User: My target is a DUF234 domain-containing protein from Enterocloster: MRNGFSAEEQTILYGVTGGIPEYLSRIYINRSMDKNIIELFFEESGRVFEDICQQYLYHPQIYTKLPFLPGNTGRWWGTDPVKKRQEEIDIMAIQDNQALLCECKWRNVPVNIEITKQLLDRGKLFHYDQIFYFLFSKTGFTKEVLEYQKQDSSLFLIPFDKICLLK

The starting design is a 64-residue minibinder: ESLMARAQRAFRRFSRRGDSEAAARVSRAMKTVILYTTGLDPEVTEEEYEEARRIIEELIEAAR

Backbone model:
């Protein structure tokens, strides 16, 4: 029970517990929603951050600025035949032989180069004309990742703070 | 048709021709445009954005 929350915060809490569409609608409409409220629910609801990342892709200020206009998004599972293990991609979208592969990390530790290269490695399982990579992070990225992305035009880094600032 | 769609087509044309340098120039300029227009990198200046757009338009024409 979250005592001490305002009436608006309590309404948002009710919306999140009532379903992901209500929560995403509240964030989308309320561009200034308190980041602390969002973080509290993400810790309680393991899936909510991935749905927020998916909604980022379709946000009016983002969608038309993407490298391509994705039609549908979904989660992908498969076996890496070289490594002989299962791999997952949190959000994957395909359009016109182009793909977008996203990794969504809700952790208190910045995303490091190992996680970044694991995502890039998963792209080698596919044979699209071009593959783009979006890394979403609660707490941002290490200096090594920030430097690496300057040399990789296919990789984009989206910290949660940037999602929260969308109008 | 959007700048991104036209740029992607230029990228594919250069890639198919084996002109990896032109393809890379398209990709780098596209990233600069995306970083600026989405606000993902506030250190990208308006001058850098306008230059990236000019580079993309030049490469689109060269890819025809």
């Amino acid at each position: 029970m979250r005592n001490g929350f305002s009436a608006e915060e309590q309404t948002i809490l009710y919306g999140v517990t009532g379903g992901i569409p209500e929560y995403l609608s509240r964030i989308y409409i309320n561009r200034s929603m308190d980041k602390n409220i969002i973080e509290l629910f993400f810790e309680e609801s393991g899936r909510v951050f991935e749905d927020i990342c998916q909604q980022y892709l379709y946000h009016p200020q983002i969608y038309t600025k993407l490298p391509f206009l994705p039609g549908n998004t979904g989660r992908w599972w498969g076996t890496d035949p070289v490594k002989k293990r299962q791999e997952e991609i949190d959000i994957m979208a395909i359009q016109d032989n182009q793909a977008l592969l996203c990794e969504c990390k809700w952790r208190n530790v910045p995303v490091n180069i190992e996680i970044t290269k694991q995502l890039l490695d998963r792209g080698k399982l596919f044979h699209y004309d071009q593959i783009f990579y979006f890394l979403f992070s609660k707490t941002g990225f290490t200096k090594e990742v920030l430097e690496y992305q300057k040399q990789d035009s296919s990789l984009f880094l989206i910290p949660f703070d940037k999602i929260c600032l969308l109008k | 048709e959007s700048l991104m769609a036209r740029a992607q087509r230029a990228f594919r044309r250069f890639s198919r021709r084996g002109d990896s340098e032109a393809a890379a120039r398209v990709s780098r300029a596209m990233k600069t445009v995306i970083l600026y227009t989405t606000g993902l990198d506030p250190e990208v200046t308006e001058e850098e954005y306008e230059e990236a757009r000019r580079i993309i338009e030049e490469l689109i024409e060269a890819a025809r």

How does it sit on the target?

Model: On binder helix 1, Q8 and F11 meet the target around Q130. On helix 2, K31 hydrogen-bonds to the target backbone at Q149, D152 and L155, I34 rests against target P67 and F156, and T37 and T38 lie against target K65. Binder loop residue L40 reaches target I158 and K162. All structures and outcomes here are a model's predictions, untested by experiment.

User: What does K31Q+I34V+L40Q+P42L do to the binder?

Model: It replaces three of those contact residues, plus P42, which grazes target K162. Predicted binding is greatly reduced, and the mutant cannot be placed reliably. Losing the lysine's hydrogen bonds is a plausible cause, though no replacement is isolated.

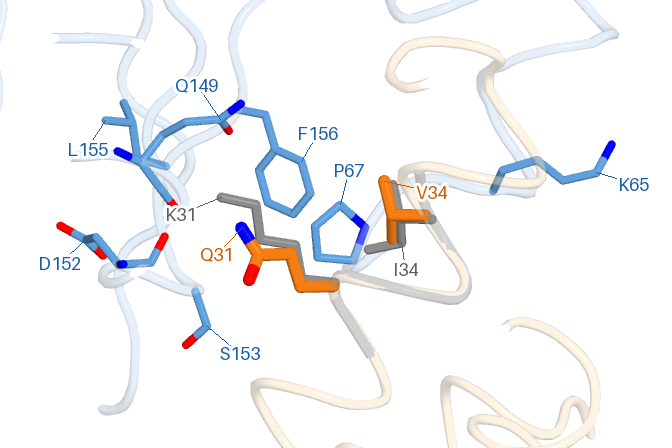
K31Q and I34V are overlaid on the earlier pose near target P67, D152 and F156, with old side chains gray, new ones orange and target residues blue. The close-ups each come from a single predicted structure, whose polar contacts are dashed; the text counts only contacts that most of the models share.

User: What about M30R?

Model: Binder M30, on helix 2, only brushes target P67. The replacement is expected to help. R30 lies against target F132 and binder M4 gains contact with target P67, although binder Q8 loses its contacts with target Q130 and F132. Arginine's long, flat-ended side chain may suit the aromatic ring. This becomes the incumbent, the best design so far and the base for further replacements.

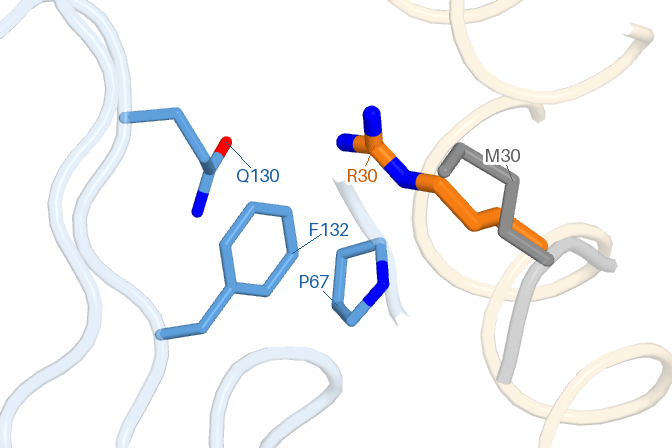
M30R is shown with target P67, Q130 and F132.

User: And T37G?

Model: Binder T37 leans on target K65. Predicted binding is essentially unchanged, so the incumbent stays. Glycine skims target Q61 and K65, while binder R30 trades target F132 for a hydrogen bond to the P67 backbone. The threonine seems dispensable.

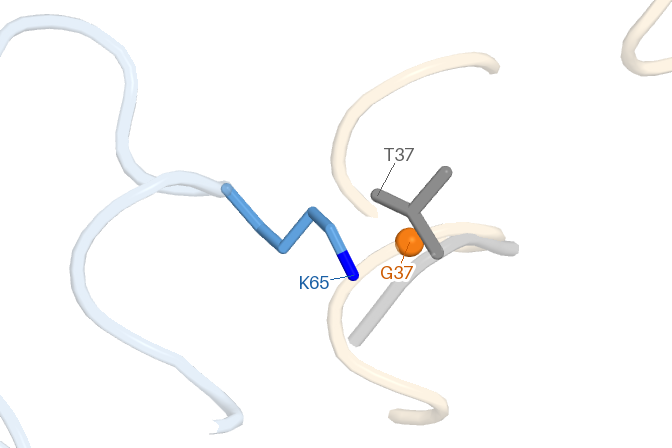
T37G is shown beside target K65.

User: How does M4L fare?

Model: Binder M4, on helix 1, rests on target P67. This mutant is less likely to bind, by the model. Leucine meets target K65 instead, and binder Q8 gains a hydrogen bond to target Q98. Flexible methionine may fit the proline better than branched leucine does.

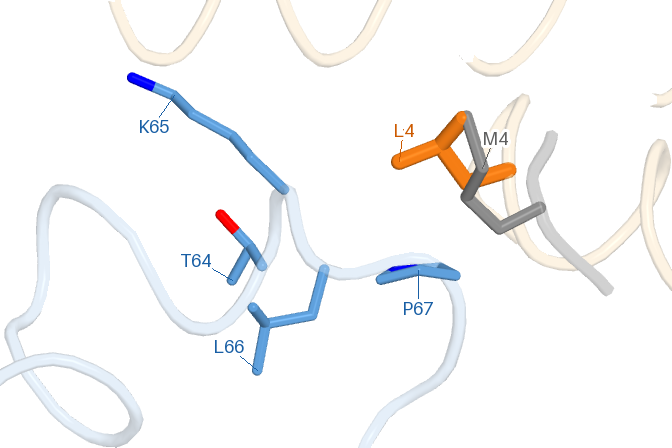
M4L appears with target T64 through P67.

User: What happens with R30L?

Model: Binder R30 lies against target F132, and replacing it with leucine is expected to hurt greatly. L30 makes no lasting contact. Binder Q8 gains hydrogen bonds, but binder R12 loses a salt bridge to target D129. Since methionine also trails arginine, this position probably needs reach and a polar tip more than hydrophobicity.

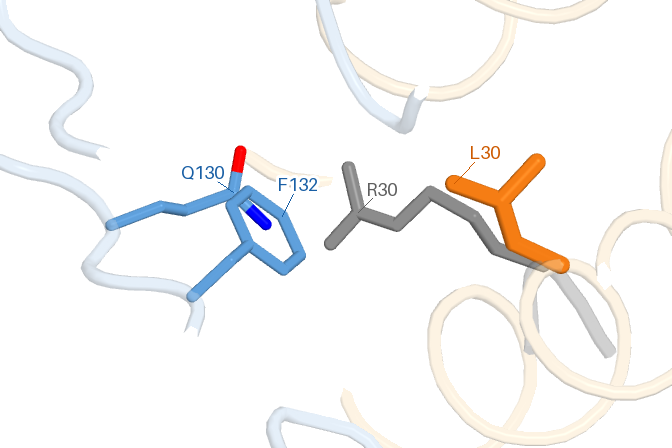
R30L appears with target Q130 and F132.

User: What about S27G?

Model: Binder S27, on helix 2, lightly contacts target Q130 and S153. Predicted binding stays about the same. Glycine still grazes S153, and the serine apparently contributes little here.

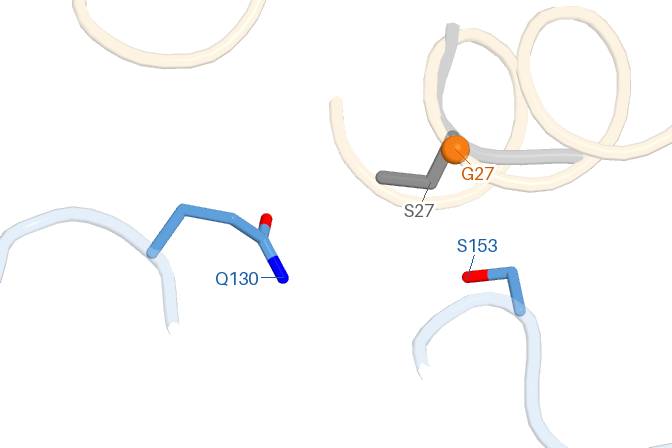
S27G is drawn with target Q130 and S153.

User: And S27Q?

Model: Replacing the same lightly engaged serine again leaves predicted binding about level, so S27 stays. Glutamine hydrogen-bonds to target Q130, while binder R30 leaves target F132 for the P67 backbone. The gains and the loss may cancel.

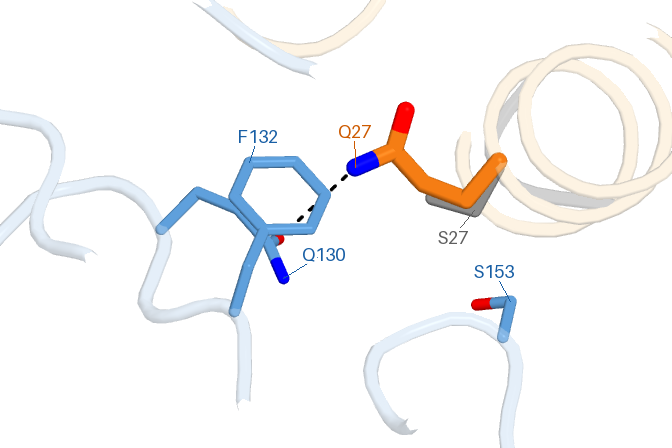
S27Q is drawn with target Q130, F132 and S153.

User: What does K31T+I34Q+T38Y+G39E do?

Model: Binder K31 bonds to the target backbone, I34 covers target P67 and F156, T38 meets target I62 and K65, and G39 skims target K162. The mutant is far less likely to bind, by the model, and has no dependable placement. Shortening the lysine and making a hydrophobic contact polar could both contribute.

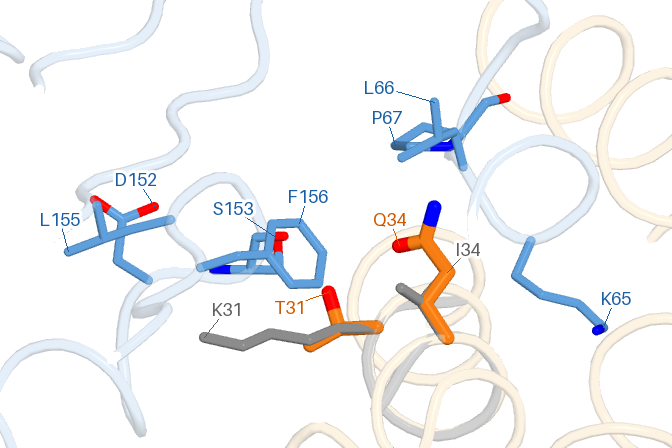
K31T and I34Q are overlaid on the earlier pose near target P67, D152 and F156.

User: How about M4L+Q8N+R12K+T37G?

Model: Binder M4 touches target P67, Q8 touches target Q98, R12 forms a salt bridge with target D129, and T37 touches target K65. Predicted binding is improved, and all four replacements join M30R in the incumbent.

N8 hydrogen-bonds to target Q98 and the P67 backbone. K12 bonds to the target's D96 backbone and lies along Q98 and D129, while L4 and G37 make only glancing contacts. Binder R16 now supplies the salt bridge to target D129, and binder S27 bonds to target S153. Alone, M4L is expected to hurt and T37G to be neutral, so the shorter side chains at 8 and 12 may allow a better polar network, though neither is isolated.

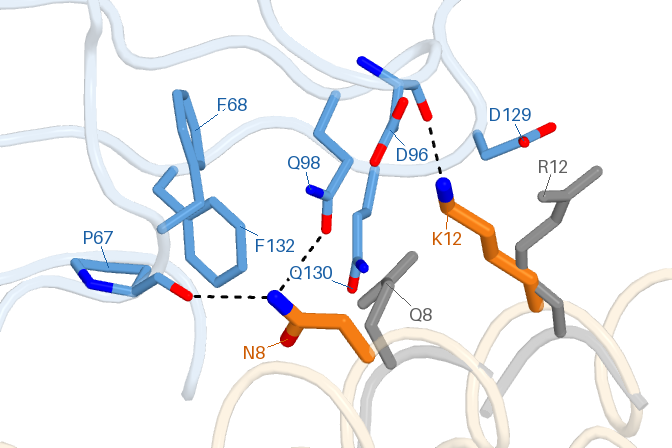
Q8N and R12K are shown with target P67, D96, Q98 and D129.

User: What about L4E+R16Q+R30M+P42L?

Model: Binder L4 skims target T64 through P67, and P42 grazes target K162. R16 pairs with target D129, while R30 contacts target F132 and now bonds to Q130. Predicted binding is sharply reduced, with no trustworthy arrangement. Losing both arginines is a likely factor, consistent with methionine's earlier showing at 30.

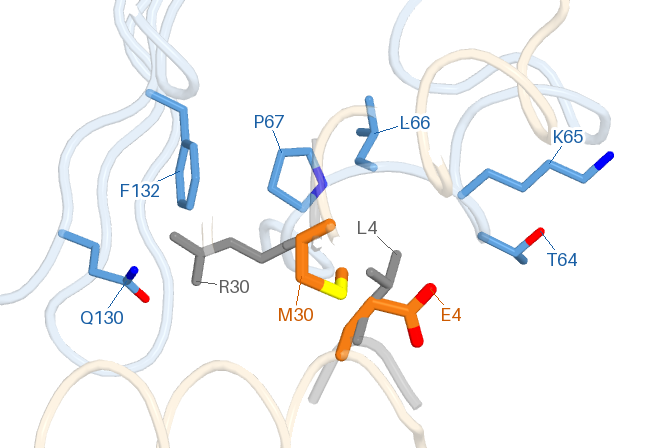
L4E and R30M are shown with target K65, P67, Q130 and F132.

User: And N8Y+F11S+T38V+P42E?

Model: Binder N8 bonds to target P67 and Q98, F11 rests on target Q130, T38 meets target I62 and K65, and P42 lies near target K162. The combination is expected to hurt badly, and the model cannot settle on a placement. Tyrosine may crowd the polar site while serine gives up aromatic packing, but the effects cannot be separated.

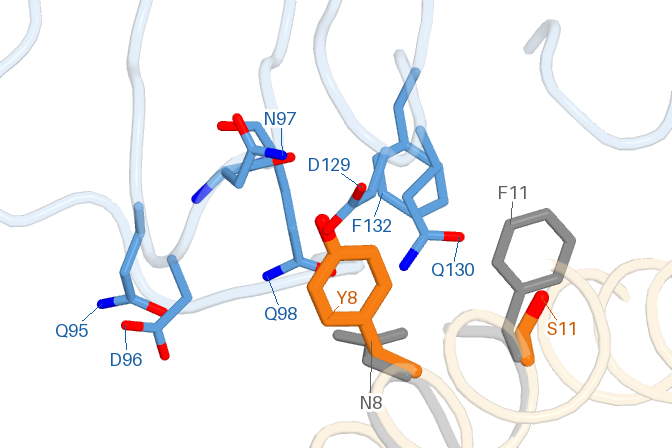
N8Y and F11S are overlaid on the earlier pose near target Q98, Q130 and F132.

User: How does K12R+R16L+I34M+L35T fare?

Model: Binder K12 engages target D96, Q98 and D129, R16 pairs with that same aspartate, and I34 and L35 share target F156. By the model, this mutant is much less likely to bind. R12 forms a salt bridge to target D129 and M34 keeps isoleucine's partners, but L16 disengages and T35 scarcely reaches F156. Thinner hydrophobic packing and the loss of R16 may outweigh new contacts with target K65.

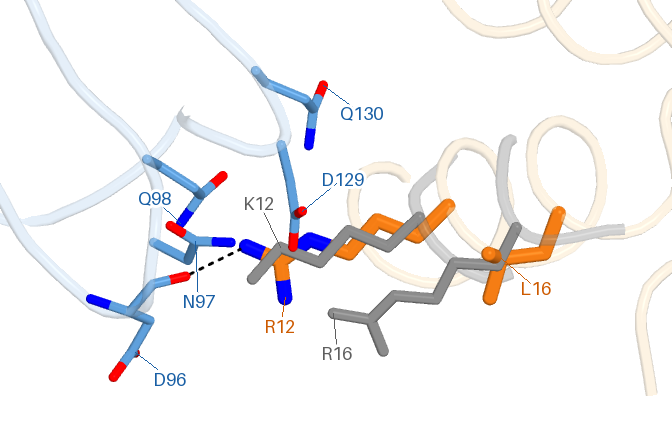
K12R and R16L appear with target D96, Q98 and D129.

User: What does N8L+K12R+E21A+T38S do?

Model: Binder N8 and K12 bond to the target backbone at P67 and D96 respectively, T38 meets target I62 and K65, and E21 has no persistent partner. Predicted binding is greatly reduced, leaving the placement uncertain. Leucine cannot make asparagine's side-chain hydrogen bonds, which may be part of the reason.

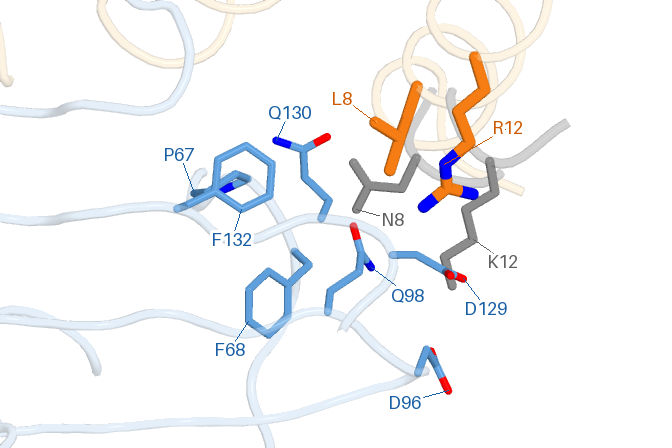
N8L and K12R appear with target P67, D96, Q98 and D129.

User: What about S27F?

Model: In this incumbent, S27 hydrogen-bonds to target S153. The replacement is expected to hurt severely, and no reliable complex emerges. Glycine and glutamine are tolerated in the previous incumbent, so a bulky, rigid ring probably crowds the site, although the lost bond may now matter too.

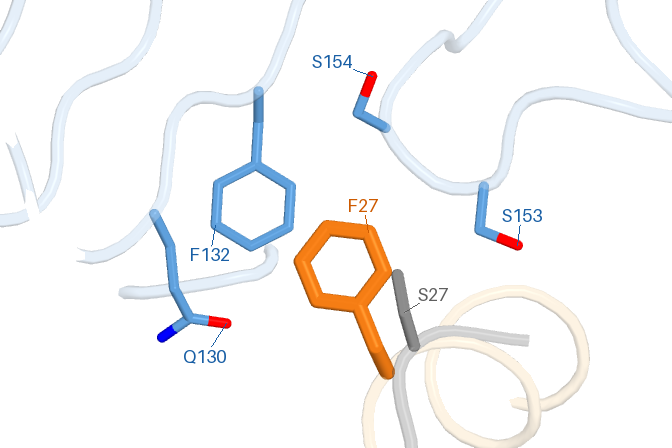
S27F is drawn with target Q130, F132 and S153.

User: And F11Y+S15T+G37N+E48D?

Model: Binder F11 rests on target Q130, G37 skims target Q61 and K65, and S15 and E48 lack stable partners. Predicted binding is about unchanged, and the incumbent stays. Y11 keeps the Q130 contact, while T15 and D48 remain unengaged. N37 meets target K65 and bonds to it through its own backbone. The conservative replacements seem tolerated, and position 37 again looks permissive.

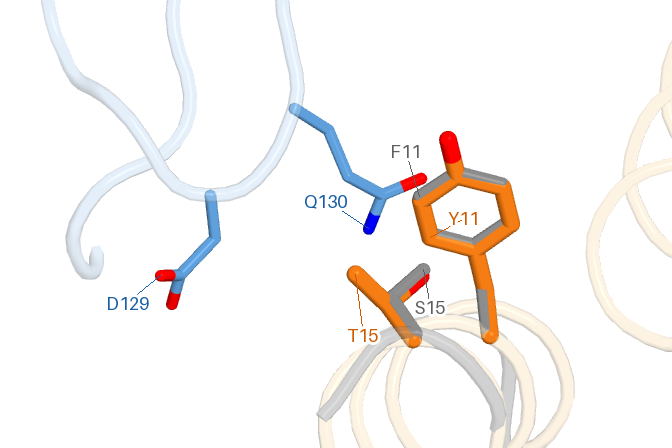
F11Y and S15T are drawn with target D129 and Q130.

User: How about R16Q+R30Q+K31Y+T38D?

Model: Binder R16 holds target D129, R30 meets target Q130 and F132, K31 bonds to the target backbone, and T38 touches target I62 and K65. The model finds this mutant far less likely to bind and gives it no credible placement. Removing three engaged positive side chains while adding an acid probably disrupts the polar network.

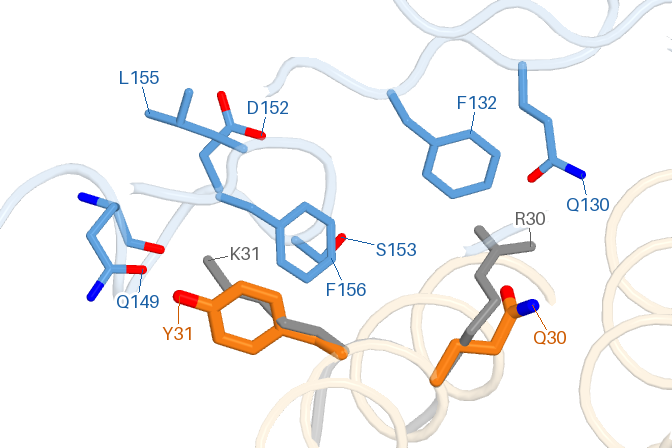
K31Y and R30Q are overlaid on the earlier pose near target Q130, F132, D152 and F156.

User: What happens with F11K?

Model: The ring of binder F11 lies against target Q130. With lysine, predicted binding is reduced. K11 only brushes Q130, and although the backbone of binder N8 gains a bond there, K12 loses target D96 and Q98, and R16 loses its salt bridge. Given that tyrosine is tolerated, a ring here may help position helix 1.

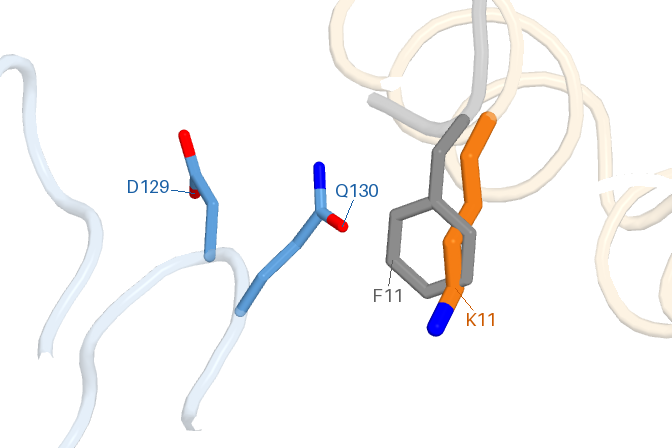
F11K is shown with target D129 and Q130.

User: Which design comes out best overall?

Model: The one carrying M4L+Q8N+R12K+M30R+T37G. Its predicted binding is greatly improved over the start, and its interface is modelled with confidence: ESLLARANRAFKRFSRRGDSEAAARVSRARKTVILYGTGLDPEVTEEEYEEARRIIEELIEAAR

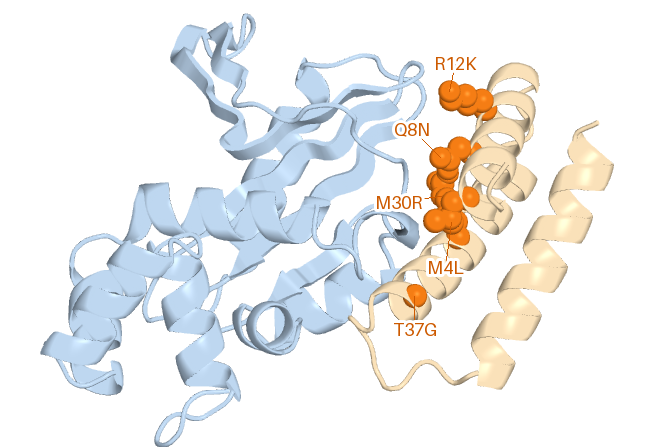
The whole complex shows the target in pale blue and the binder in pale orange, with side chains that differ from the start as orange spheres.

User: So what does this target want from a binder?

Model: On binder helix 1, the predictions favor an aromatic ring at 11 against target Q130, with a short amide at 8 and positive side chains at 12 and 16 to engage target P67, D96, Q98 and D129. On helix 2, they favor arginine at 30 beside target Q130 and F132, lysine at 31 for the target backbone, and hydrophobic residues at 34 and 35 over target F156. Binder T38 and L40 extend the packing to target I62 and I158 respectively.

Single replacements support the preferences at 11 and 30, while the others rest on contacts and combined changes. Binder position 37 appears forgiving. The predictions argue against a bulky ring at 27, leucine or methionine at 30, lysine at 11, and stripping away several of the interface's positive side chains together.